The target is a fungal nuclear transport factor 2: MSDFQAIAVEFVKHYYNTFDTDRASLVGLYRDNSMLTFQGSQHLGAASIAEKLVSLPFQKVQHHYNPPDAQPTANGIIVLVTGQLAVDGDADRPLGFSQAFHLVQDPAGQWFVYNDIFNLVVV

The starting binder is a nanobody: QVQLVETGGGLVQAGGSLRLSCVASGGAVSSYSMGWFRQAPGKERDFVAGILSGSDTTYYQDSVKGRFTISRDNAKNTVYLQMNSLKPEDTAVYYCKALRFTSDGGLRLLDVWGRGTLVTVSS

Folding the sequences together gives this model.
Amino acid sequence: MSDFQAIAVEFVKHYYNTFDTDRASLVGLYRDNSMLTFQGSQHLGAASIAEKLVSLPFQKVQHHYNPPDAQPTANGIIVLVTGQLAVDGDADRPLGFSQAFHLVQDPAGQWFVYNDIFNLVVV
Amino acid sequence: QVQLVETGGGLVQAGGSLRLSCVASGGAVSSYSMGWFRQAPGKERDFVAGILSGSDTTYYQDSVKGRFTISRDNAKNTVYLQMNSLKPEDTAVYYCKALRFTSDGGLRLLDVWGRGTLVTVSS
């Protein structure tokens, strides 16, 4: 039995709430073998990923995402998110985005983000 | 931590209807993706119906689609399962579940289960 859609919904809610409130703490969601591709640039490992996310030129960010789509994979759940984000309170120029996550469990059953692909989208 | 108590189980004849209630305390049902599961004698616990946090999108196991309806009443902090056109194969202990991720000690999936309520459908 797999409740992959509910897992994806709860993950996305948690991920963006953490991102929008304290994105430095996202380091705990990634591992040494995790990879982020951000606008085509690849970052390997939790430390490198967290450094990239913290370096983004946002003081305040809010993600306004659509309900995610999800599918089970052989070893986890793939999640696709689309939506818009507002940077530094500029609601007049929201940025479109898409983001794909591959969530997997380690041997202890703890979830982590194995793959993360983020792109801003022209709309 | 949220606690869940199921009520409304009982004996009903095939073709009949029954409504299960899952009352939450220690947390708001609106903050969780909620679900109903069932366990027939000698079987694994199996998914029945779910309602997602945020969107309130509902989804169902194929065998109950069109017969069962999950709903949420935030004012009463309760999740319901309306079961219509009951069949003997619906006989099981029904469990309510609340699901969310938390960052407490990493990305942790929090499953909270109720104690269950027995539904017996006689032919």

The site is a largely helical surface near the target's N-terminus. Target residues Ile7, Phe11, Leu29 and Trp111 form a hydrophobic patch, which the nanobody covers with Phe101, Leu107 and Leu109 of CDR3. CDR1 and CDR2 hydrogen-bond to the target's Glu10 and Lys13, and the binder's Lys97 pairs with target Asp3. Numbering is sequential along each chain and follows no antibody scheme. All structures and binding outcomes here are predictions, and none comes from measurement.

In the variant combining Ser31Asp, Arg100Asn and Phe101Tyr, predicted recognition of the target is poorer than in the starting nanobody, which remains the current lead. Originally, the backbone of Ser31 in CDR1 bonds to target Lys13, Arg100 grazes target Glu10, and Phe101 lies against the hydrophobic patch. The variant cannot be placed reliably, and the three effects cannot be separated.

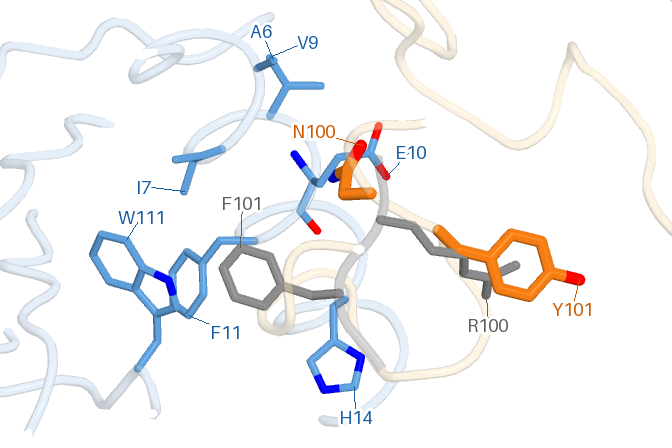
Phe101Tyr and Arg100Asn are laid onto the earlier pose, with old side chains in gray, new ones in orange, and target residues including Glu10, Phe11 and Trp111 in blue. These views use one predicted model apiece and draw its polar contacts as dashes; a bond that most other predictions lack is treated as absent in the text.

Once Leu99Phe and Arg100Asp are introduced into CDR3, binding is expected to decrease relative to the current lead. Leu99 rests on target Ala6 and Ile7, while the variant has no dependable pose. Aspartate may be repelled by the nearby target Glu10, although either substitution could be responsible.

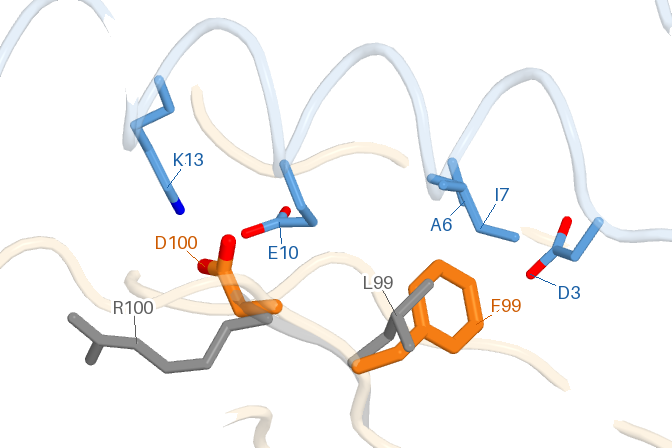
Leu99Phe and Arg100Asp are overlaid on the earlier pose beside target Ala6, Ile7 and Glu10.

When it comes to Ser103Asp, modelled binding gets worse. Ser103 in CDR3 only brushes target His14, and the variant's placement is uncertain. So light a contact explains little, though a charged group may be costly to desolvate here.

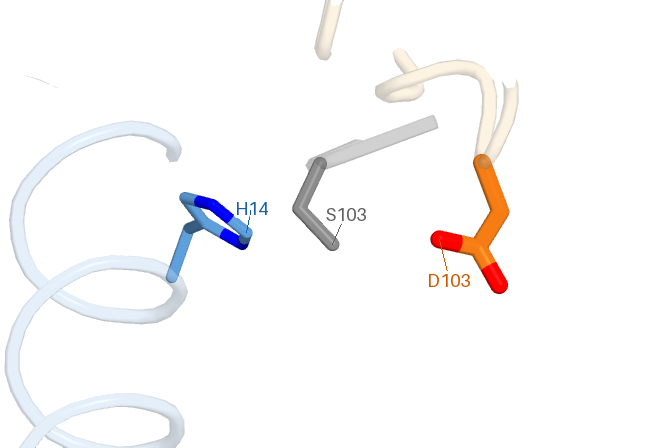
Ser103Asp is superimposed on the earlier pose near target His14.

Following Ser31Thr, the nanobody is predicted to bind more strongly, and this design becomes the current lead. Both residues bond to target Lys13 through the backbone, so the contacts do not explain the gain. Threonine's branched side chain might help steady CDR1.

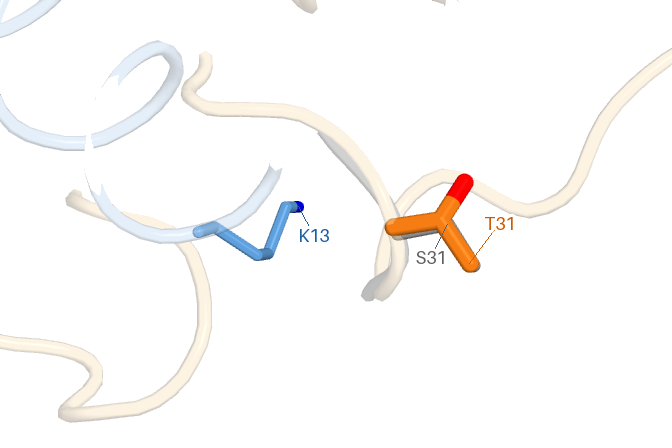
Ser31Thr is shown with target Lys13.

For the design with Leu52Trp, Arg100Gln and Leu107Tyr, we would expect binding to be far weaker than the current lead's. In the lead, Leu52 of CDR2 touches target Ala6 and Val9, and Leu107 nestles among target Phe11, Leu29, Trp111 and Phe112. No reliable pose emerges for the variant. Large aromatic rings may crowd spaces that suit leucine, but neither is tested apart from the other or from Arg100Gln.

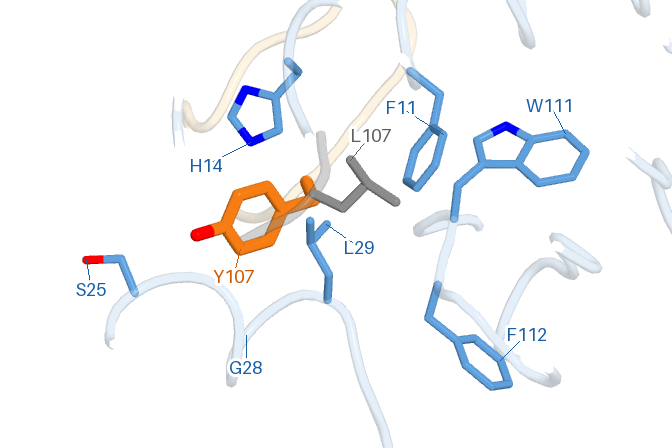
Leu107Tyr appears among target Phe11, Leu29, Trp111 and Phe112.

In the Leu109Met variant, predicted recognition improves over the current lead, and the substitution is carried forward. In the preceding lead, this CDR3 leucine contacts only target Trp111, whereas methionine also reaches Ile7. Its longer, flexible side chain plausibly fits the hydrophobic patch better in this background.

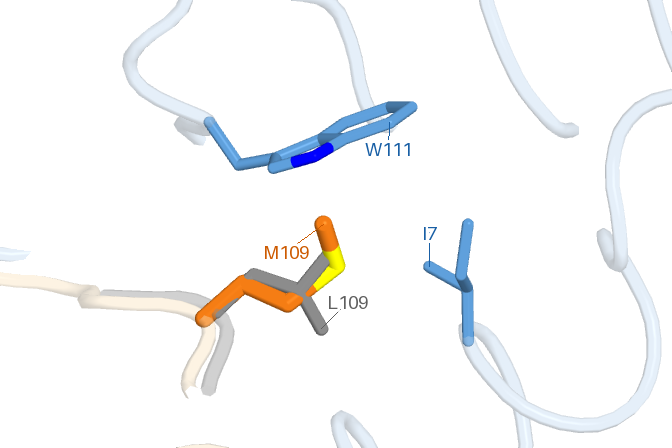
Leu109Met is drawn beside target Ile7 and Trp111.

Once Ser33Thr is made, binding is expected to fall sharply relative to the current lead. Ser33 in CDR1 sits against target Ala6 and Glu10, bonding to the glutamate through both backbone and side chain. Threonine keeps the hydroxyl yet yields no trustworthy pose, which suggests too little room for an added methyl group.

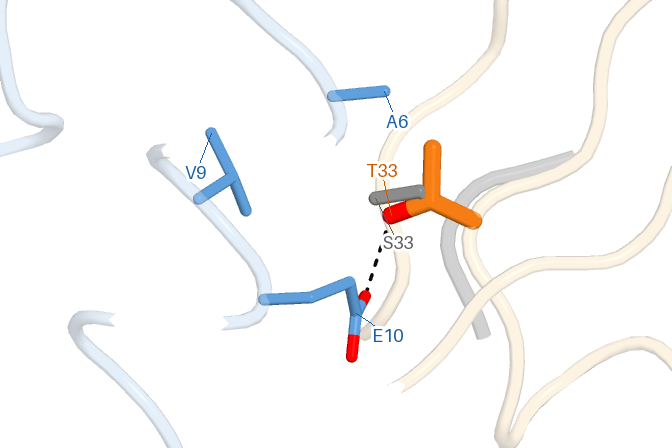
Ser33Thr is shown with target Ala6, Val9 and Glu10.

As for Ser53Thr, computed binding gets much worse. Ser53 in CDR2 hydrogen-bonds to target Glu10 and Lys13, and the variant cannot be positioned with confidence. Branching may prevent the hydroxyl from approaching these charged partners at a suitable angle.

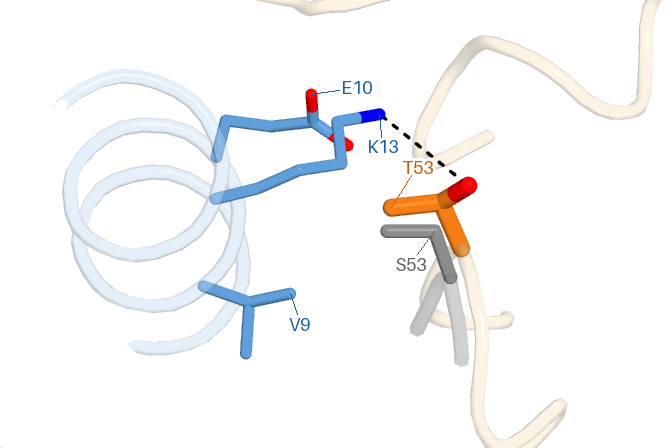
Ser53Thr appears beside target Val9, Glu10 and Lys13.

Following Thr102Ile and Ser103Gln in CDR3, the nanobody is predicted to bind more strongly, giving a new current lead. Ile102 gives up threonine's faint contact with target His14. Gln103 keeps the hydrogen bond that serine makes to His14 in the preceding lead, lies against target His14 and Leu29, and bonds to the backbone of target Ser25.

The pose also shifts. Binder Leu52 and Tyr59 now meet target Lys13 and Val9, respectively, and Leu107 forms a backbone-to-backbone bond with target Trp111. Meanwhile, binder Thr31 and Ser33 lose their backbone bonds, and Ser33 leaves target Ala6. Glutamine's neutral, far-reaching amide may help, but its contribution is not isolated.

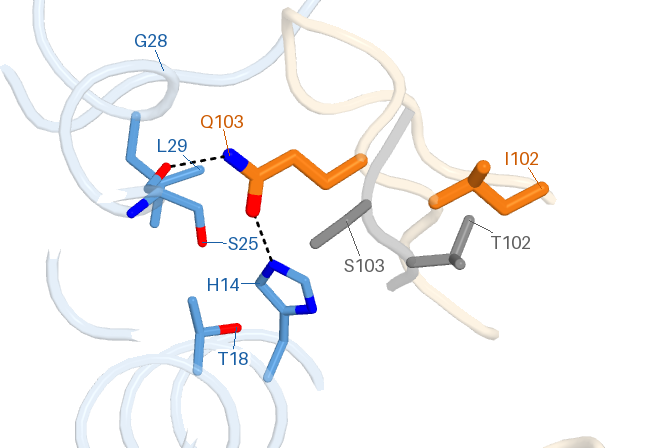
Ser103Gln and Thr102Ile are drawn with target His14, Ser25 and Leu29.

For the design with Ser53Gly, Phe101Ser and Gly106Asp, we would expect far weaker binding than the current lead's. It removes both the hydroxyl that bonds to target Lys13 and the ring that covers target Ile7, Phe11 and Trp111, and it adds a charge to CDR3 near target Gly28. Any of these could account for the lack of a reliable pose.

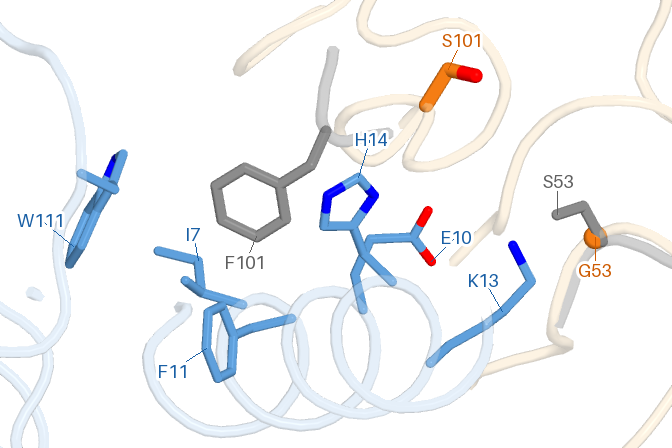
Phe101Ser and Ser53Gly are laid onto the earlier pose near target Glu10, Phe11, Lys13 and Trp111.

In the Phe101Arg variant, predicted recognition is much poorer than in the current lead, and no convincing complex forms. Arginine could in principle pair with target Glu10, but phenylalanine's other partners are Ile7, Phe11 and Trp111. A charged group is probably a poor replacement for the ring in such nonpolar surroundings.

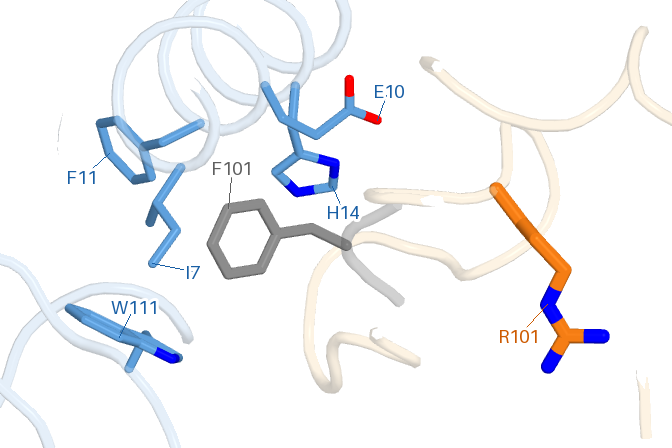
Phe101Arg is overlaid on the earlier pose among target Ile7, Glu10, Phe11 and Trp111.

Once Leu99Tyr is combined with the reversions Ile102Thr and Met109Leu, binding is expected to increase, and this design becomes the current lead. Where Leu99 touches target Ala6 and Glu10, Tyr99 lies along Asp3, Ala6 and Ile7 and hydrogen-bonds to Asp3. Thr102 again grazes target His14, and Leu109 meets target Ile7 and Trp111, whereas methionine by this stage reaches only Ile7.

Binder Thr31 and Ser33 recover their lost contacts, while Leu52, Tyr59 and Gln103 stop packing against target Lys13, Val9 and His14, respectively. Tyrosine seems suited to a nonpolar surface that ends in an acid, though the gain belongs to the three substitutions together.

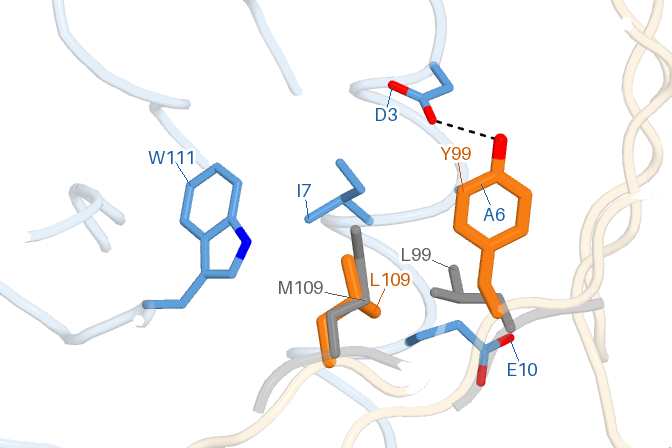
Leu99Tyr and Met109Leu are shown with target Asp3, Ala6, Ile7 and Trp111.

When it comes to Ser33Gln, modelled binding gets much worse. Serine's close fit against target Ala6 and Glu10 gives way to an uncertain placement. Since glutamine and threonine can both form hydrogen bonds, size is the likelier constraint at this position.

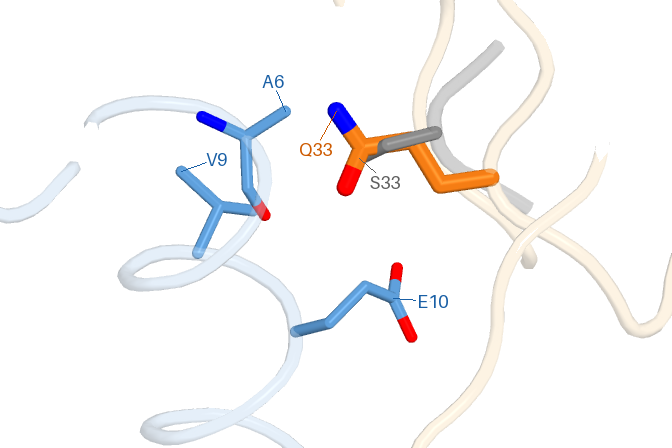
Ser33Gln appears with target Ala6, Val9 and Glu10.

Following Tyr32Lys in CDR1, the nanobody is predicted to bind more weakly. Tyrosine only skims target Glu10, and lysine skims Glu10 and Lys13, so the contacts offer no clear cause. Repulsion from Lys13 and loss of the ring's support for the loop are both possible.

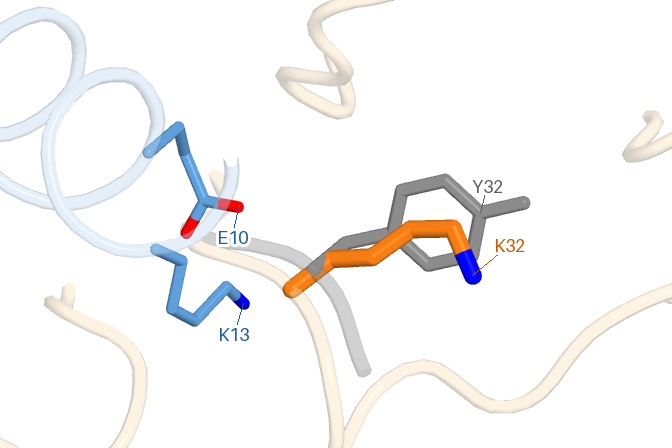
Tyr32Lys is drawn near target Glu10 and Lys13.

For Phe101Tyr alone, we would expect binding to be far weaker than the current lead's. The ring stays against target Glu10, Phe11 and His14 but loses Ile7 and Trp111. Binder Gln103 also loses its bond to target His14 and its contact with Leu29, and binder Leu109 parts from Ile7. The added hydroxyl appears to displace the ring and unsettle neighboring parts of CDR3.

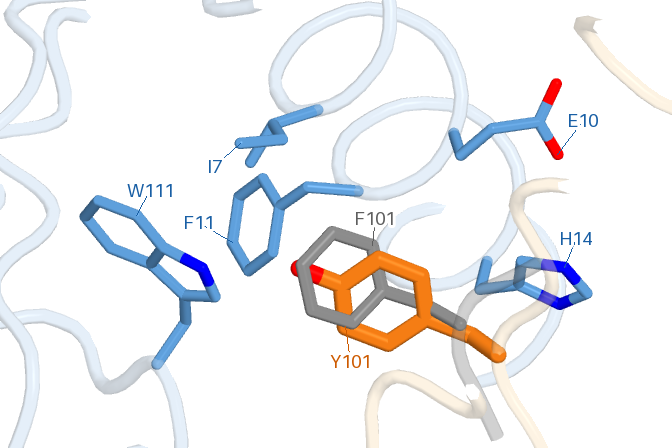
Phe101Tyr is shown among target Ile7, Glu10, Phe11, His14 and Trp111.

In the variant with Thr31Tyr, Lys97Leu and Leu109Ile, predicted recognition is much poorer than in the current lead, with no dependable pose. Leucine cannot replace the salt bridge from Lys97 to target Asp3, tyrosine adds bulk near target Lys13, and isoleucine presents a different shape to target Ile7 and Trp111. Their individual costs are unknown.

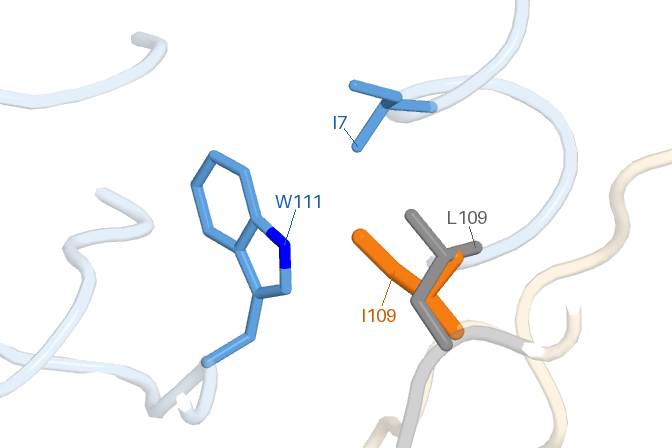
Leu109Ile is superimposed on the earlier pose beside target Ile7 and Trp111.

Once Lys97Arg is introduced into CDR3, binding is expected to drop steeply relative to the current lead. The salt bridge to target Asp3 survives, but the binder's framework Phe47 loses target Ser2, and its Leu52 loses target Gln5. The larger guanidinium group may preserve the charge pair at the expense of the surrounding fit.

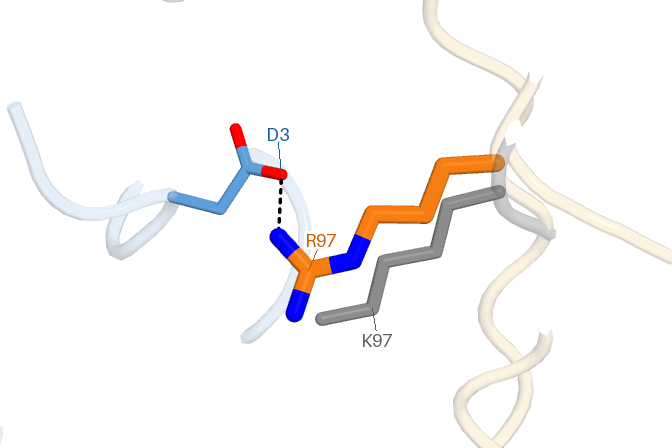
Lys97Arg is drawn with target Asp3.

The best design overall carries Ser31Thr, Leu99Tyr and Ser103Gln, and is predicted to bind far better than the starting nanobody: QVQLVETGGGLVQAGGSLRLSCVASGGAVSTYSMGWFRQAPGKERDFVAGILSGSDTTYYQDSVKGRFTISRDNAKNTVYLQMNSLKPEDTAVYYCKAYRFTQDGGLRLLDVWGRGTLVTVSS

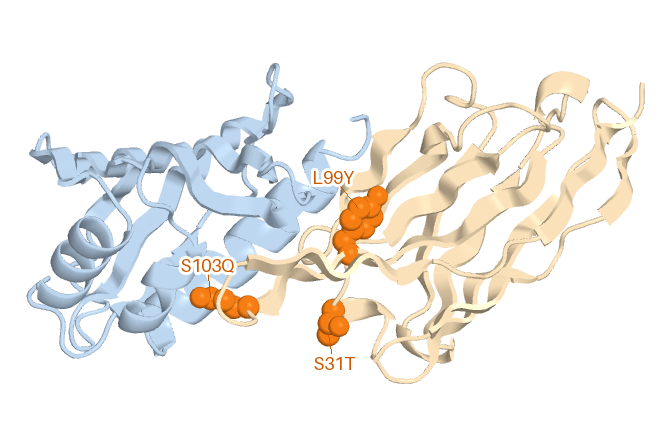
The final complex shows the target in pale blue and the binder in pale orange, with side chains that differ from the start as orange spheres.

The predictions favor a binder that covers the target's Ile7, Phe11, Leu29 and Trp111 with nonpolar side chains: phenylalanine at 101, leucine at 107, and leucine or methionine at 109, depending on the background. Leucine at 52 extends the packing to target Ala6 and Val9. Facing target Glu10 and Lys13, they favor small serines at 33 and 53, with threonine at 31. Lysine at 97 pairs with target Asp3. Tyrosine at 99 and glutamine at 103 add hydrogen bonds to target Asp3 and Ser25, although each is supported only in combination with other substitutions.

The same predictions argue against extra bulk at binder positions 33 and 53, a hydroxyl or positive charge at 101, aspartate at 103, lysine at 32 and arginine at 97. At the closely fitted positions of this interface, even a conservative substitution can carry a large predicted cost.